# Mutating an antibody Fv against an excisionase-family protein

The target was a DNA-binding domain protein of the excisionase family from Sporomusaceae, possibly a single domain of it.

Target sequence: MTCKCGIDLTPKAKFCPECGTPAPKPEPLKESKIEEILTTYEAAEFLKISRWKIYDLIRKKQIPFKEVGTQKRFVKARLIEWMQV

Starting Fv: VH: EVQLVESGGGVVQPGRSLRLSCAASGFTSNSLEMHWVRQAPGKGLEWVAVIEGSGSTTYYADSVKGRFTISRDNSKSTLYLQMNNLRAEDTAVYYCARNQYIYDSSTGSRSSGLLYWGQGTLVTVSS VL: QSVLTQPPSVSAAPGQKVTISCSGSSSNIGFSDVSWYQQLPGTAPKLLIYDDNKRLSGIPDRFSGSKSGTSATLGITGLQTGDEADYYCGTDDVIARTWVFGGGTKLTVL

Computed backbone of the complex, before any changes:
């Protein structure tokens, strides 16, 4: 698996040796129908935009999201559909 | 190991310029943004500026807009702050800091924070 | 004045607990994830809490974070003399398009 900083992590790594972040969990092997849920930071990374741009889209209601308490959550499949319009 | 080291601070007269550098080592990616944060003697932290990983997008605090320019040279892993028309109120220790994704093993999600900081470099603007 | 308001100081005896508040608005704490920083005397700030309530690896569980509405709180239990430091909250302000810090809180352990 590959850290966000671009290095390959060993299968048992707990943290990225380069950037110090905890290692990502292994990619699941299953073909589940469970929709992937993203945080605001994950959605910005997925869309390859700055966090400031995603903030603007949220404030202008130009991107699909749901509020859960004080947090915002994004369904990856809905973002993919949204990009295809 | 990850390290950020600031340099270029010193004593200057009002109206003069300084250029600060922040050398980053132990990183293999330039994908995340870097910040300058300053702290006047005996005062709190004040955010100054941010530059995104590509170097194309920048934002500044109102107190420095038009006078300071943040830049980065990814081939040298170095962050810069060009400070023009310095004023007494710019006297501070200047830190560079790097935003970083932090993986939460309990939820499997990533969030970000200013994880890495340098030791700071002192700029004194005396009239 | 800071965009985010913190008490200037708090104090308590060793072994006791304190909370440090951070008050903001819907454009910052009410919108964006909050992080907390410890600054020991003569040192650079260090990240303690990110994403409102998550401890960075290696931070003792006696440090905790929470958020409600436009207000965030850092909790410290079992106070030790080594906890004596300045503490800052920070977050994005999405209207100003800046990072913002609170004014800082000096913790004294008496």
């Amino acid at each position: 698996m590959t850290c966000k900083c671009g290095i390959d992590l060993t299968p048992k790594a707990k943290f990225c040796p380069e950037c110090g972040t905890p290692a990502p969990k292994p990619e699941p092997l299953k073909e589940s129908k469970i929709e992937e849920i993203l945080t605001t930071y994950e959605a910005a990374e997925f869309l390859k935009i700055s966090r400031w741009k995603i903030y603007d889209l949220i404030r202008k209601k130009q991107i699909p999201f749901k509020e859960v308490g004080t947090q915002k959550r994004f369904v990856k499949a809905r973002l993919i559909e949204w990009m295809q319009v | 190991e990850v390290q950020l080291v600031e340099s270029g601070g010193g004593v200057v007269q009002p109206g003069r310029s300084l250029r600060l550098s922040c050398a980053a080592s132990g990183f293999t990616s330039n994908s995340l943004e870097m910040h300058w944060v300053r702290q006047a003697p005996g005062k709190g932290l004040e955010w100054v500026a941010v530059i995104e990983g590509s170097g194309s997008t920048t934002y500044y605090a109102d107190s420095v807009k038009g006078r300071f320019t943040i830049s980065r040279d990814n081939s040298k892993s170095t962050l810069y702050l060009q400070m023009n028309n310095l004023r007494a109120e710019d006297t501070a220790v200047y830190y560079c800091a790097r935003n970083q994704y932090i993986y939460d093993s309990s939820t499997g999600s990533r969030s970000s924070g200013l994880l890495y900081w340098g030791q700071g470099t002192l700029v004194t603007v005396s009239s | 004045q800071s965009v985010l308001t913190q008490p200037p100081s708090v104090s308590a005896a060793p072994g006791q607990k304190v909370t440090i508040s951070c008050s903001g608005s819907s454009s910052n704490i009410g919108f964006s994830d909050v992080s907390w920083y410890q600054q020991l005397p003569g040192t650079a700030p260090k990240l303690l809490i990110y994403d409102d309530n998550k401890r960075l690896s290696g931070i003792p569980d006696r440090f905790s974070g929470s958020k409600s509405g436009t207000s965030a709180t850092l909790g410290i239990t079992g106070l030790q003399t080594g906890d004596e430091a300045d503490y800052y909250c920070g977050t994005d302000d999405v209207i100003a398009r800046t990072w913002v810090f609170g004014g800082g809180t000096k913790l004294t352990v008496l």

Heavy- and light-chain residues carry the prefixes H: and L: and are numbered sequentially along each chain; unprefixed residues belong to the target. All structures and binding outcomes here were predicted by computer, and none was measured in an experiment.

The site included helical residues Tyr41 and Glu42, Thr39 in a nearby loop, a helical stretch from Arg51 to Arg59, and Lys72 on a strand. Initially, CDR-H3 lay near Tyr41, while CDR-L1 and CDR-L3 covered Trp52 and Tyr55. Each mutant was made from, and compared with, the best design so far, called the baseline.

## Mutant 1

Changing L:tryptophan 99 to threonine left predicted affinity essentially unchanged. Both side chains at this CDR-L3 position only grazed Arg51 and Trp52, suggesting that the large ring contributed little. The Fv shifted on the target, and the mutation was not kept.

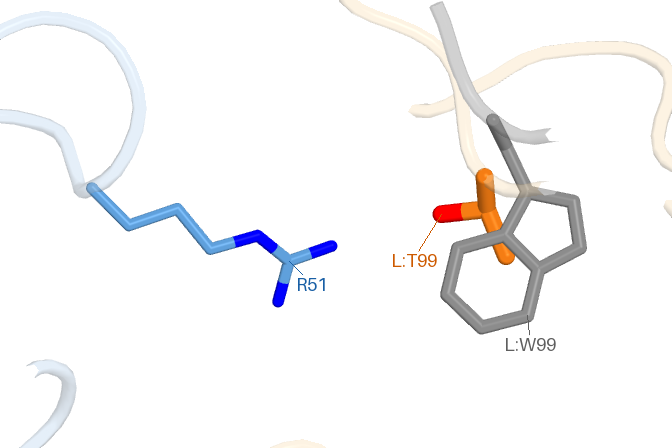
L:tryptophan 99 to threonine near Arg51, with the old side chain gray, the new one orange and target residues blue. Dashes in these pictures mark polar contacts in a single prediction; the text follows the consensus of the predictions, so the two can differ.

## Mutant 2

With H:serine 105 to asparagine, H:leucine 115 to aspartate and L:phenylalanine 31 to histidine, predicted affinity decreased sharply. No reliable complex could be modelled. Neither CDR-H3 residue had made lasting contact, whereas L:Phe31 in CDR-L1 had rested against Tyr55, Ile58, Arg59 and Lys72. A more polar ring may suit that patch poorly, although the other mutations could have disturbed CDR-H3.

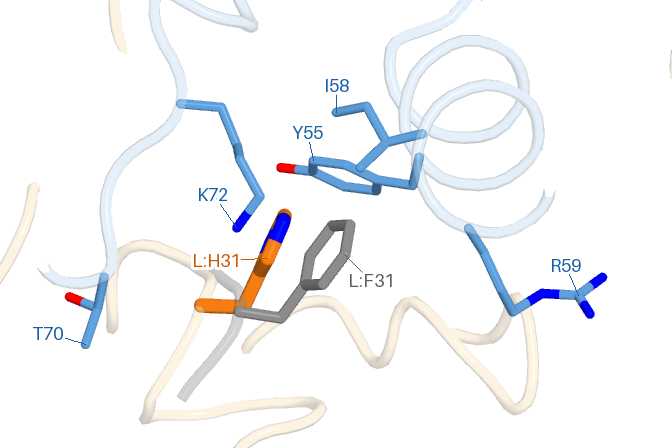
L:phenylalanine 31 to histidine, with Tyr55, Ile58, Arg59 and Lys72.

## Mutant 3

This mutant combined H:threonine 57 to glutamate, H:tyrosine 101 to arginine and L:threonine 98 to glutamine, and was expected to be a stronger binder. In a shifted pose, H:Glu57 gave a previously unengaged CDR-H2 position a hydrogen bond to Ser50 and a salt bridge to Lys53. In CDR-H3, H:Arg101 formed a salt bridge with Glu45, which the tyrosine had merely packed against. L:Gln98 stayed marginal to Trp52. Charge pairing plausibly helped, though no mutation was tested alone. All three entered the baseline.

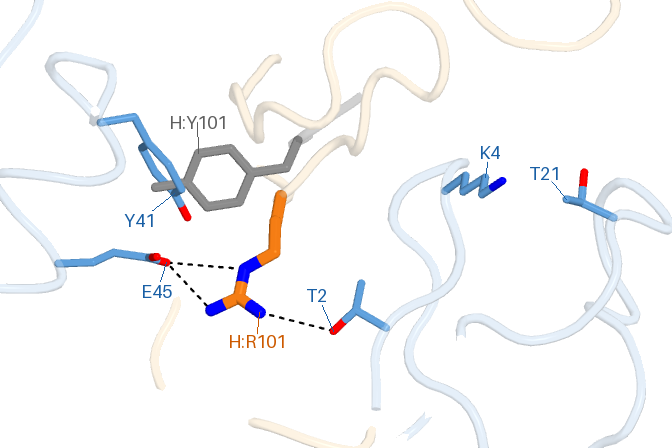
H:tyrosine 101 to arginine, with Tyr41 and Glu45.

## Mutant 4

The combination of H:leucine 32 to tryptophan, H:arginine 101 to isoleucine and L:arginine 97 to proline was expected to be a much weaker binder. H:Trp32 and H:Ile101 both packed against Tyr41, but the salt bridge to Glu45 was gone. L:Pro97 in CDR-L3 still touched Trp52 yet could not pair with Asp56 as the arginine had. H:Arg110 also lost its backbone hydrogen bonds to Thr39 and Glu42. Added nonpolar contact apparently did not repay these polar losses.

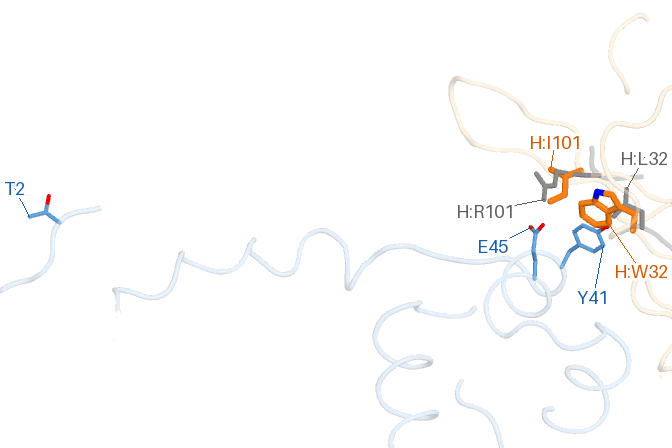
H:arginine 101 to isoleucine and H:leucine 32 to tryptophan, with Tyr41 and Glu45.

## Mutant 5

Predicted affinity decreased with H:tyrosine 103 to serine and L:phenylalanine 31 to asparagine. H:Tyr103 had no persistent contact in the baseline, nor did its replacement. L:Phe31 had combined its packing with a backbone hydrogen bond to Lys72; the asparagine still bonded to Lys72 but gave up the packing. That loss was the likelier cause, though the pair was not separated.

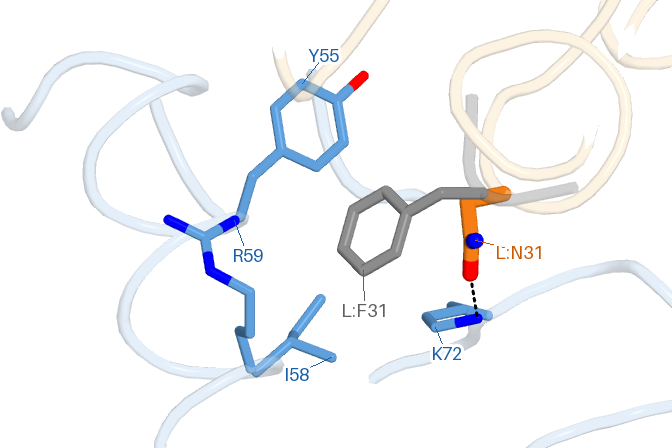
L:phenylalanine 31 to asparagine, with Tyr55, Ile58, Arg59 and Lys72.

## Mutant 6

L:phenylalanine 31 to isoleucine, made alone, was expected to give a weaker binder. The isoleucine reached Ile58 and Arg59 but no longer engaged Tyr55 or Lys72, and as the Fv moved, H:Glu57 lost its bond to Ser50. Hydrophobicity alone therefore seemed insufficient: the patch probably needed the reach and flat face of the phenyl ring.

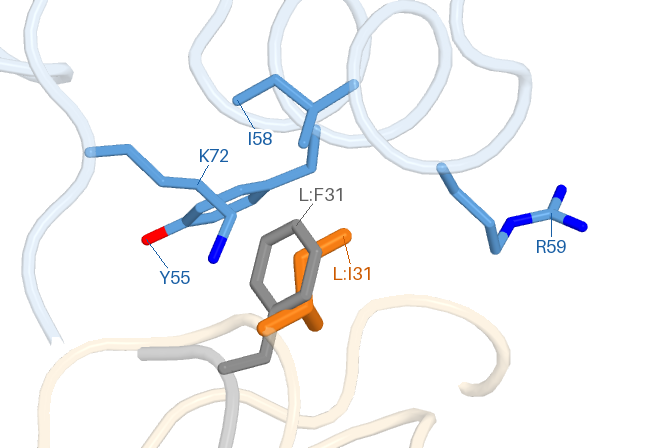
L:phenylalanine 31 to isoleucine, with Tyr55, Ile58, Arg59 and Lys72.

## Mutant 7

Together, H:leucine 115 to valine, L:phenylalanine 31 to asparagine and L:aspartate 92 to arginine decreased predicted affinity. H:Val115 remained off the interface, and L:Asn31 again offered only a hydrogen bond to Lys72. In CDR-L3, L:Asp92 had formed a salt bridge with Arg51 and a hydrogen bond with Tyr55. The arginine lost both and put a positive charge beside Arg51. Repulsion was plausible, but could not be distinguished from the cost of removing the phenyl ring.

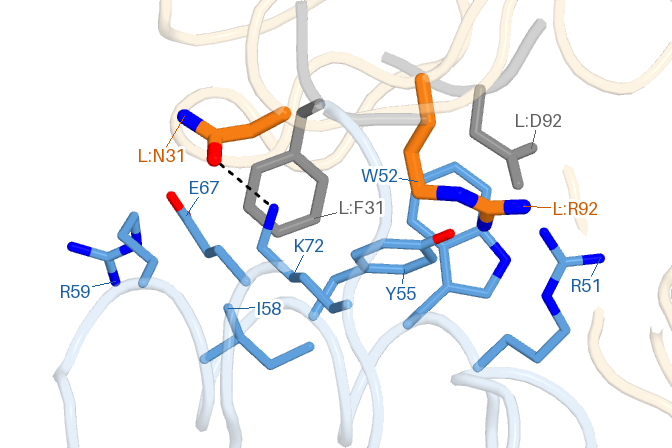
L:aspartate 92 to arginine and L:phenylalanine 31 to asparagine, with Arg51, Trp52, Tyr55 and Lys72.

## Mutant 8

A weaker binder was expected from H:serine 109 to arginine. The CDR-H3 serine had only brushed Thr39 and Glu42. The arginine packed against Ile37, hydrogen-bonded to its backbone and formed a salt bridge with Glu42, but it also approached Arg73, and the pose changed. The neighbouring positive charge or the added bulk may have outweighed the new contacts.

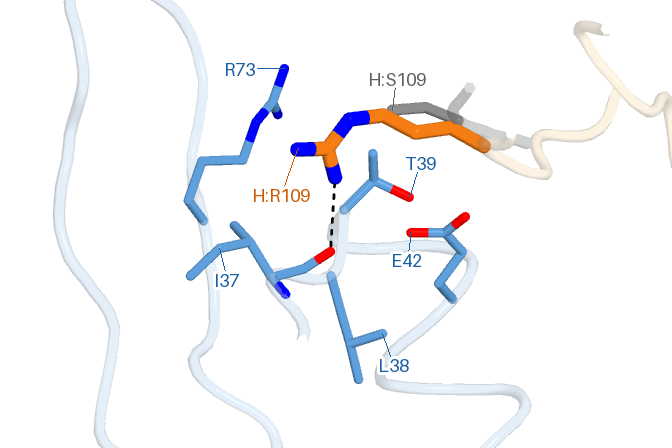
H:serine 109 to arginine, with Ile37, Thr39, Glu42 and Arg73.

## Mutant 9

When H:threonine 28 to arginine was paired with L:valine 94 to histidine, predicted affinity decreased. The CDR-H1 threonine had scarcely met Asp8, and the arginine found no stable partner. L:His94 packed against Tyr55 and Arg59 as the valine had, but the pose shifted and L:Phe31 lost Arg59. The larger ring may have crowded its neighbour, though the contacts did not settle the cause.

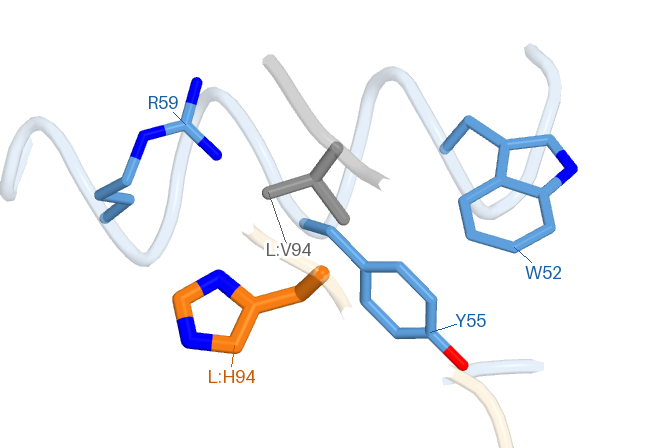
L:valine 94 to histidine, with Trp52, Tyr55 and Arg59.

## Mutant 10

H:arginine 110 to tryptophan, L:phenylalanine 31 to alanine and L:valine 94 to isoleucine produced a large decrease in predicted affinity. The complex could not be placed with confidence. Tryptophan could not reproduce the salt bridge from H:Arg110 to Glu45, and alanine removed the ring beside Tyr55 and Ile58. Either, or the added bulk of L:Ile94, could have contributed.

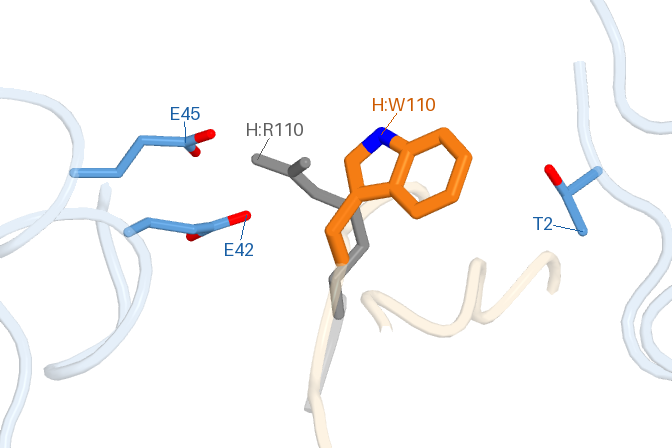
H:arginine 110 to tryptophan, with Glu42 and Glu45.

## Mutant 11

A mutant carrying H:glutamate 52 to alanine, H:tyrosine 59 to isoleucine and L:aspartate 92 to asparagine was expected to be a far weaker binder. Its position on the target was uncertain. In the baseline, H:Glu52 lay at the edge of Ser50 and Trp52, H:Tyr59 packed against Trp52, and L:Asp92 paired with Arg51. Removing two negative charges and an aromatic ring from this region probably mattered, in unknown proportions.

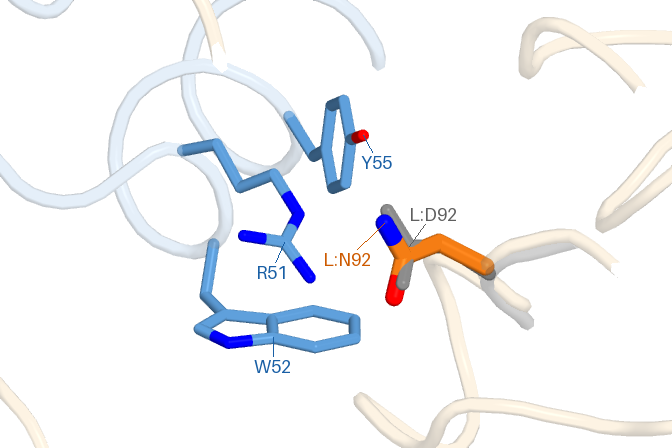
L:aspartate 92 to asparagine, with the mutant laid onto the baseline pose beside Arg51, Trp52 and Tyr55.

## Mutant 12

With L:valine 94 to phenylalanine and L:glutamine 98 to isoleucine, predicted affinity decreased steeply. Local contacts did not explain this: L:Phe94 still met Tyr55 and Arg59, and L:Ile98 remained peripheral to Trp52. However, the Fv moved and CDR-H3 rearranged its contacts, with H:Arg110 losing its backbone bonds and H:Ser109 gaining one to Glu42. Extra bulk in CDR-L3 may have altered the whole fit.

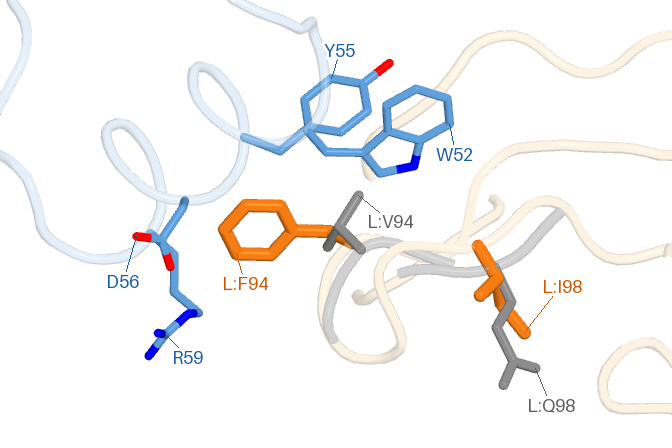
L:valine 94 to phenylalanine and L:glutamine 98 to isoleucine, with Trp52, Tyr55, Asp56 and Arg59.

## Mutant 13

L:serine 57 to glycine made no appreciable difference to predicted affinity. The CDR-L2 serine had skimmed Cys5 and the glycine skimmed Lys4, as befits a position on the fringe of the interface. The baseline was retained.

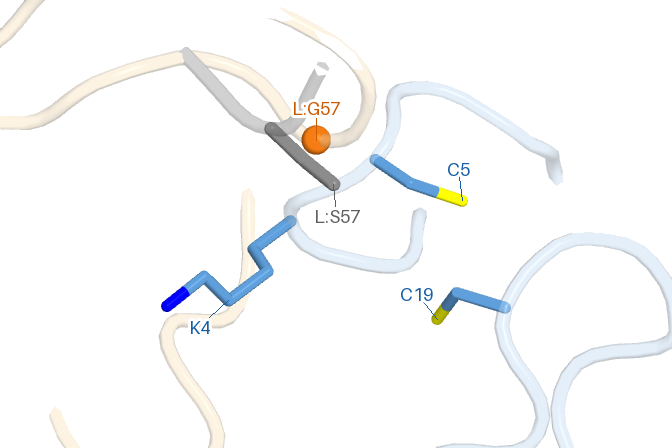
L:serine 57 to glycine, with Lys4, Cys5 and Cys19.

## Mutant 14

Predicted affinity increased with H:arginine 110 to serine and L:serine 32 to valine. H:Ser110 gave up the arginine's contacts, including the Glu45 salt bridge. Its neighbour H:Ser109 took over the backbone hydrogen bonds to Thr39 and Glu42 and added a further bond to Glu42. In CDR-L1, L:Val32 packed against Tyr55, which the serine had hardly reached. The gain could have come from a better-seated CDR-H3, the new nonpolar contact, or both. Both mutations were carried forward.

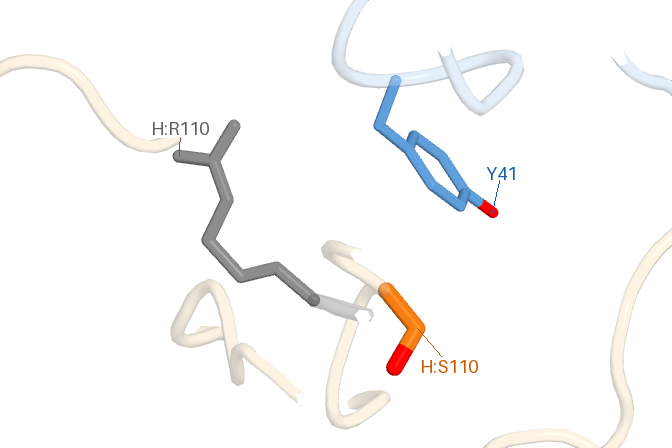
H:arginine 110 to serine near Tyr41, with the previous binder laid onto the new pose.

## Mutant 15

Changing H:serine 109 to threonine was expected to yield a stronger binder. Threonine preserved the serine's hydrogen bonds to Thr39 and Glu42 and its packing against Glu42. Elsewhere, H:Glu33 gained packing with Arg51 and H:Glu52 a hydrogen bond to Trp52, while H:Arg101 lost its Glu45 salt bridge. With local contacts unchanged, one possible explanation was that the branched side chain steadied the loop while keeping a hydroxyl. This mutant became the baseline.

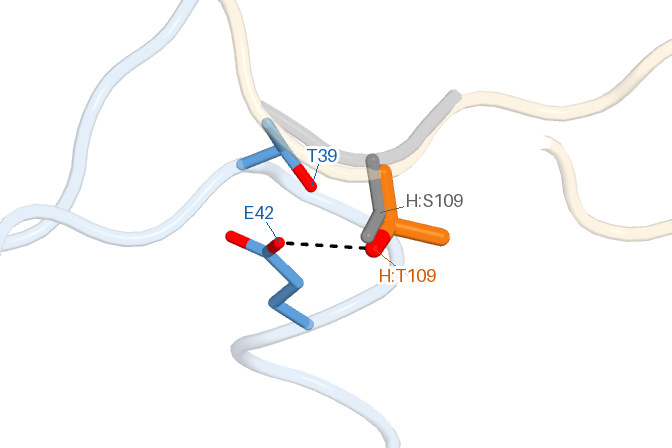
H:serine 109 to threonine, with Thr39 and Glu42.

## Mutant 16

H:threonine 107 to aspartate with L:phenylalanine 31 to leucine decreased predicted affinity. H:Asp107, like the threonine, made only glancing contact with Thr39 and Arg73. L:Leu31 kept most of the phenylalanine's interactions but no longer packed against Lys72. In the altered pose, H:Ser111 and L:Asp33 left Tyr41, although other contacts formed. The result fitted a preference for phenylalanine, without excluding a cost from the aspartate.

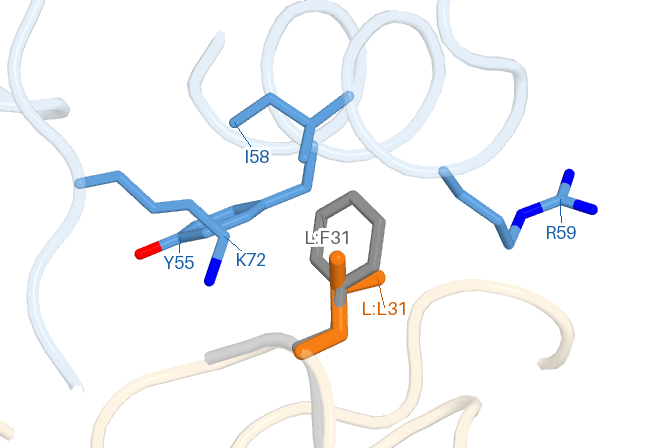
L:phenylalanine 31 to leucine, with the baseline laid onto the new pose beside Tyr55, Ile58, Arg59 and Lys72.

## Mutant 17

The single mutation H:glutamate 52 to isoleucine was expected to give a weaker binder. In the baseline, this CDR-H2 glutamate formed a salt bridge with Arg51 and a hydrogen bond with Trp52. Isoleucine could make neither and only brushed Trp52. H:Arg101 regained its Glu45 salt bridge, but this apparently did not compensate.

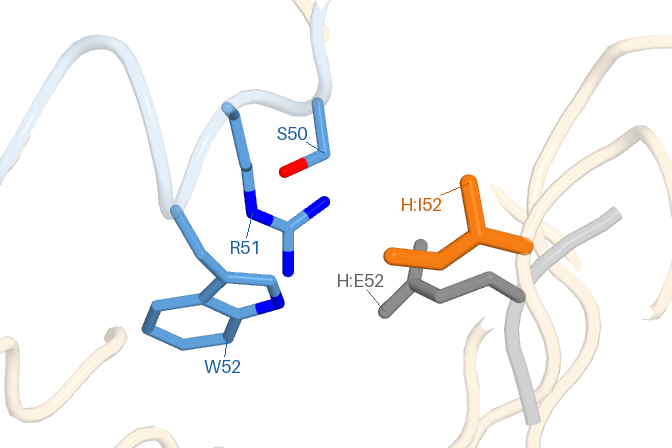
H:glutamate 52 to isoleucine, with Ser50, Arg51 and Trp52.

## The final design

Mutant 15 was the best design and was expected to be a much stronger binder than the starting Fv, although its modelled interface was only moderately confident. It carried H:Glu57, H:Arg101, H:Thr109, H:Ser110, L:Val32 and L:Gln98.

Final Fv: VH: EVQLVESGGGVVQPGRSLRLSCAASGFTSNSLEMHWVRQAPGKGLEWVAVIEGSGSETYYADSVKGRFTISRDNSKSTLYLQMNNLRAEDTAVYYCARNQRIYDSSTGTSSSGLLYWGQGTLVTVSS VL: QSVLTQPPSVSAAPGQKVTISCSGSSSNIGFVDVSWYQQLPGTAPKLLIYDDNKRLSGIPDRFSGSKSGTSATLGITGLQTGDEADYYCGTDDVIARQWVFGGGTKLTVL

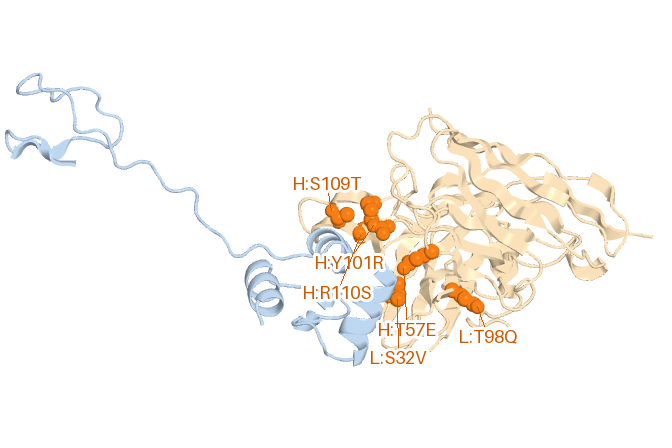
The final complex, with the target pale blue, the binder pale orange and side chains that differ from the start as orange spheres.

## What the target wanted from a binder

The predictions favored phenylalanine at L:31, spanning Tyr55, Ile58, Arg59 and Lys72, with the compact nonpolar L:Val32 and L:Val94 against Tyr55. Around Arg51 they favored acidic side chains: H:Glu33, H:Glu52 and L:Asp92. Trp52 was covered by H:Tyr59 and L:Arg97, the latter also pairing with Asp56. At Thr39 and Glu42, they favored a small hydroxyl residue at H:109, preferably threonine, with its backbone available for hydrogen bonding. H:Arg101, H:Ser111 and L:Asp33 surrounded Tyr41, while a salt bridge to Glu45 proved dispensable in the models.

The predictions argued against replacing L:Phe31, removing negative charge near Arg51, placing arginine at H:109 near Arg73, or enlarging L:Val94. The evidence was clearest for L:31, H:52 and H:109, each of which was also mutated alone; the other preferences rested on combined mutants or modelled contacts.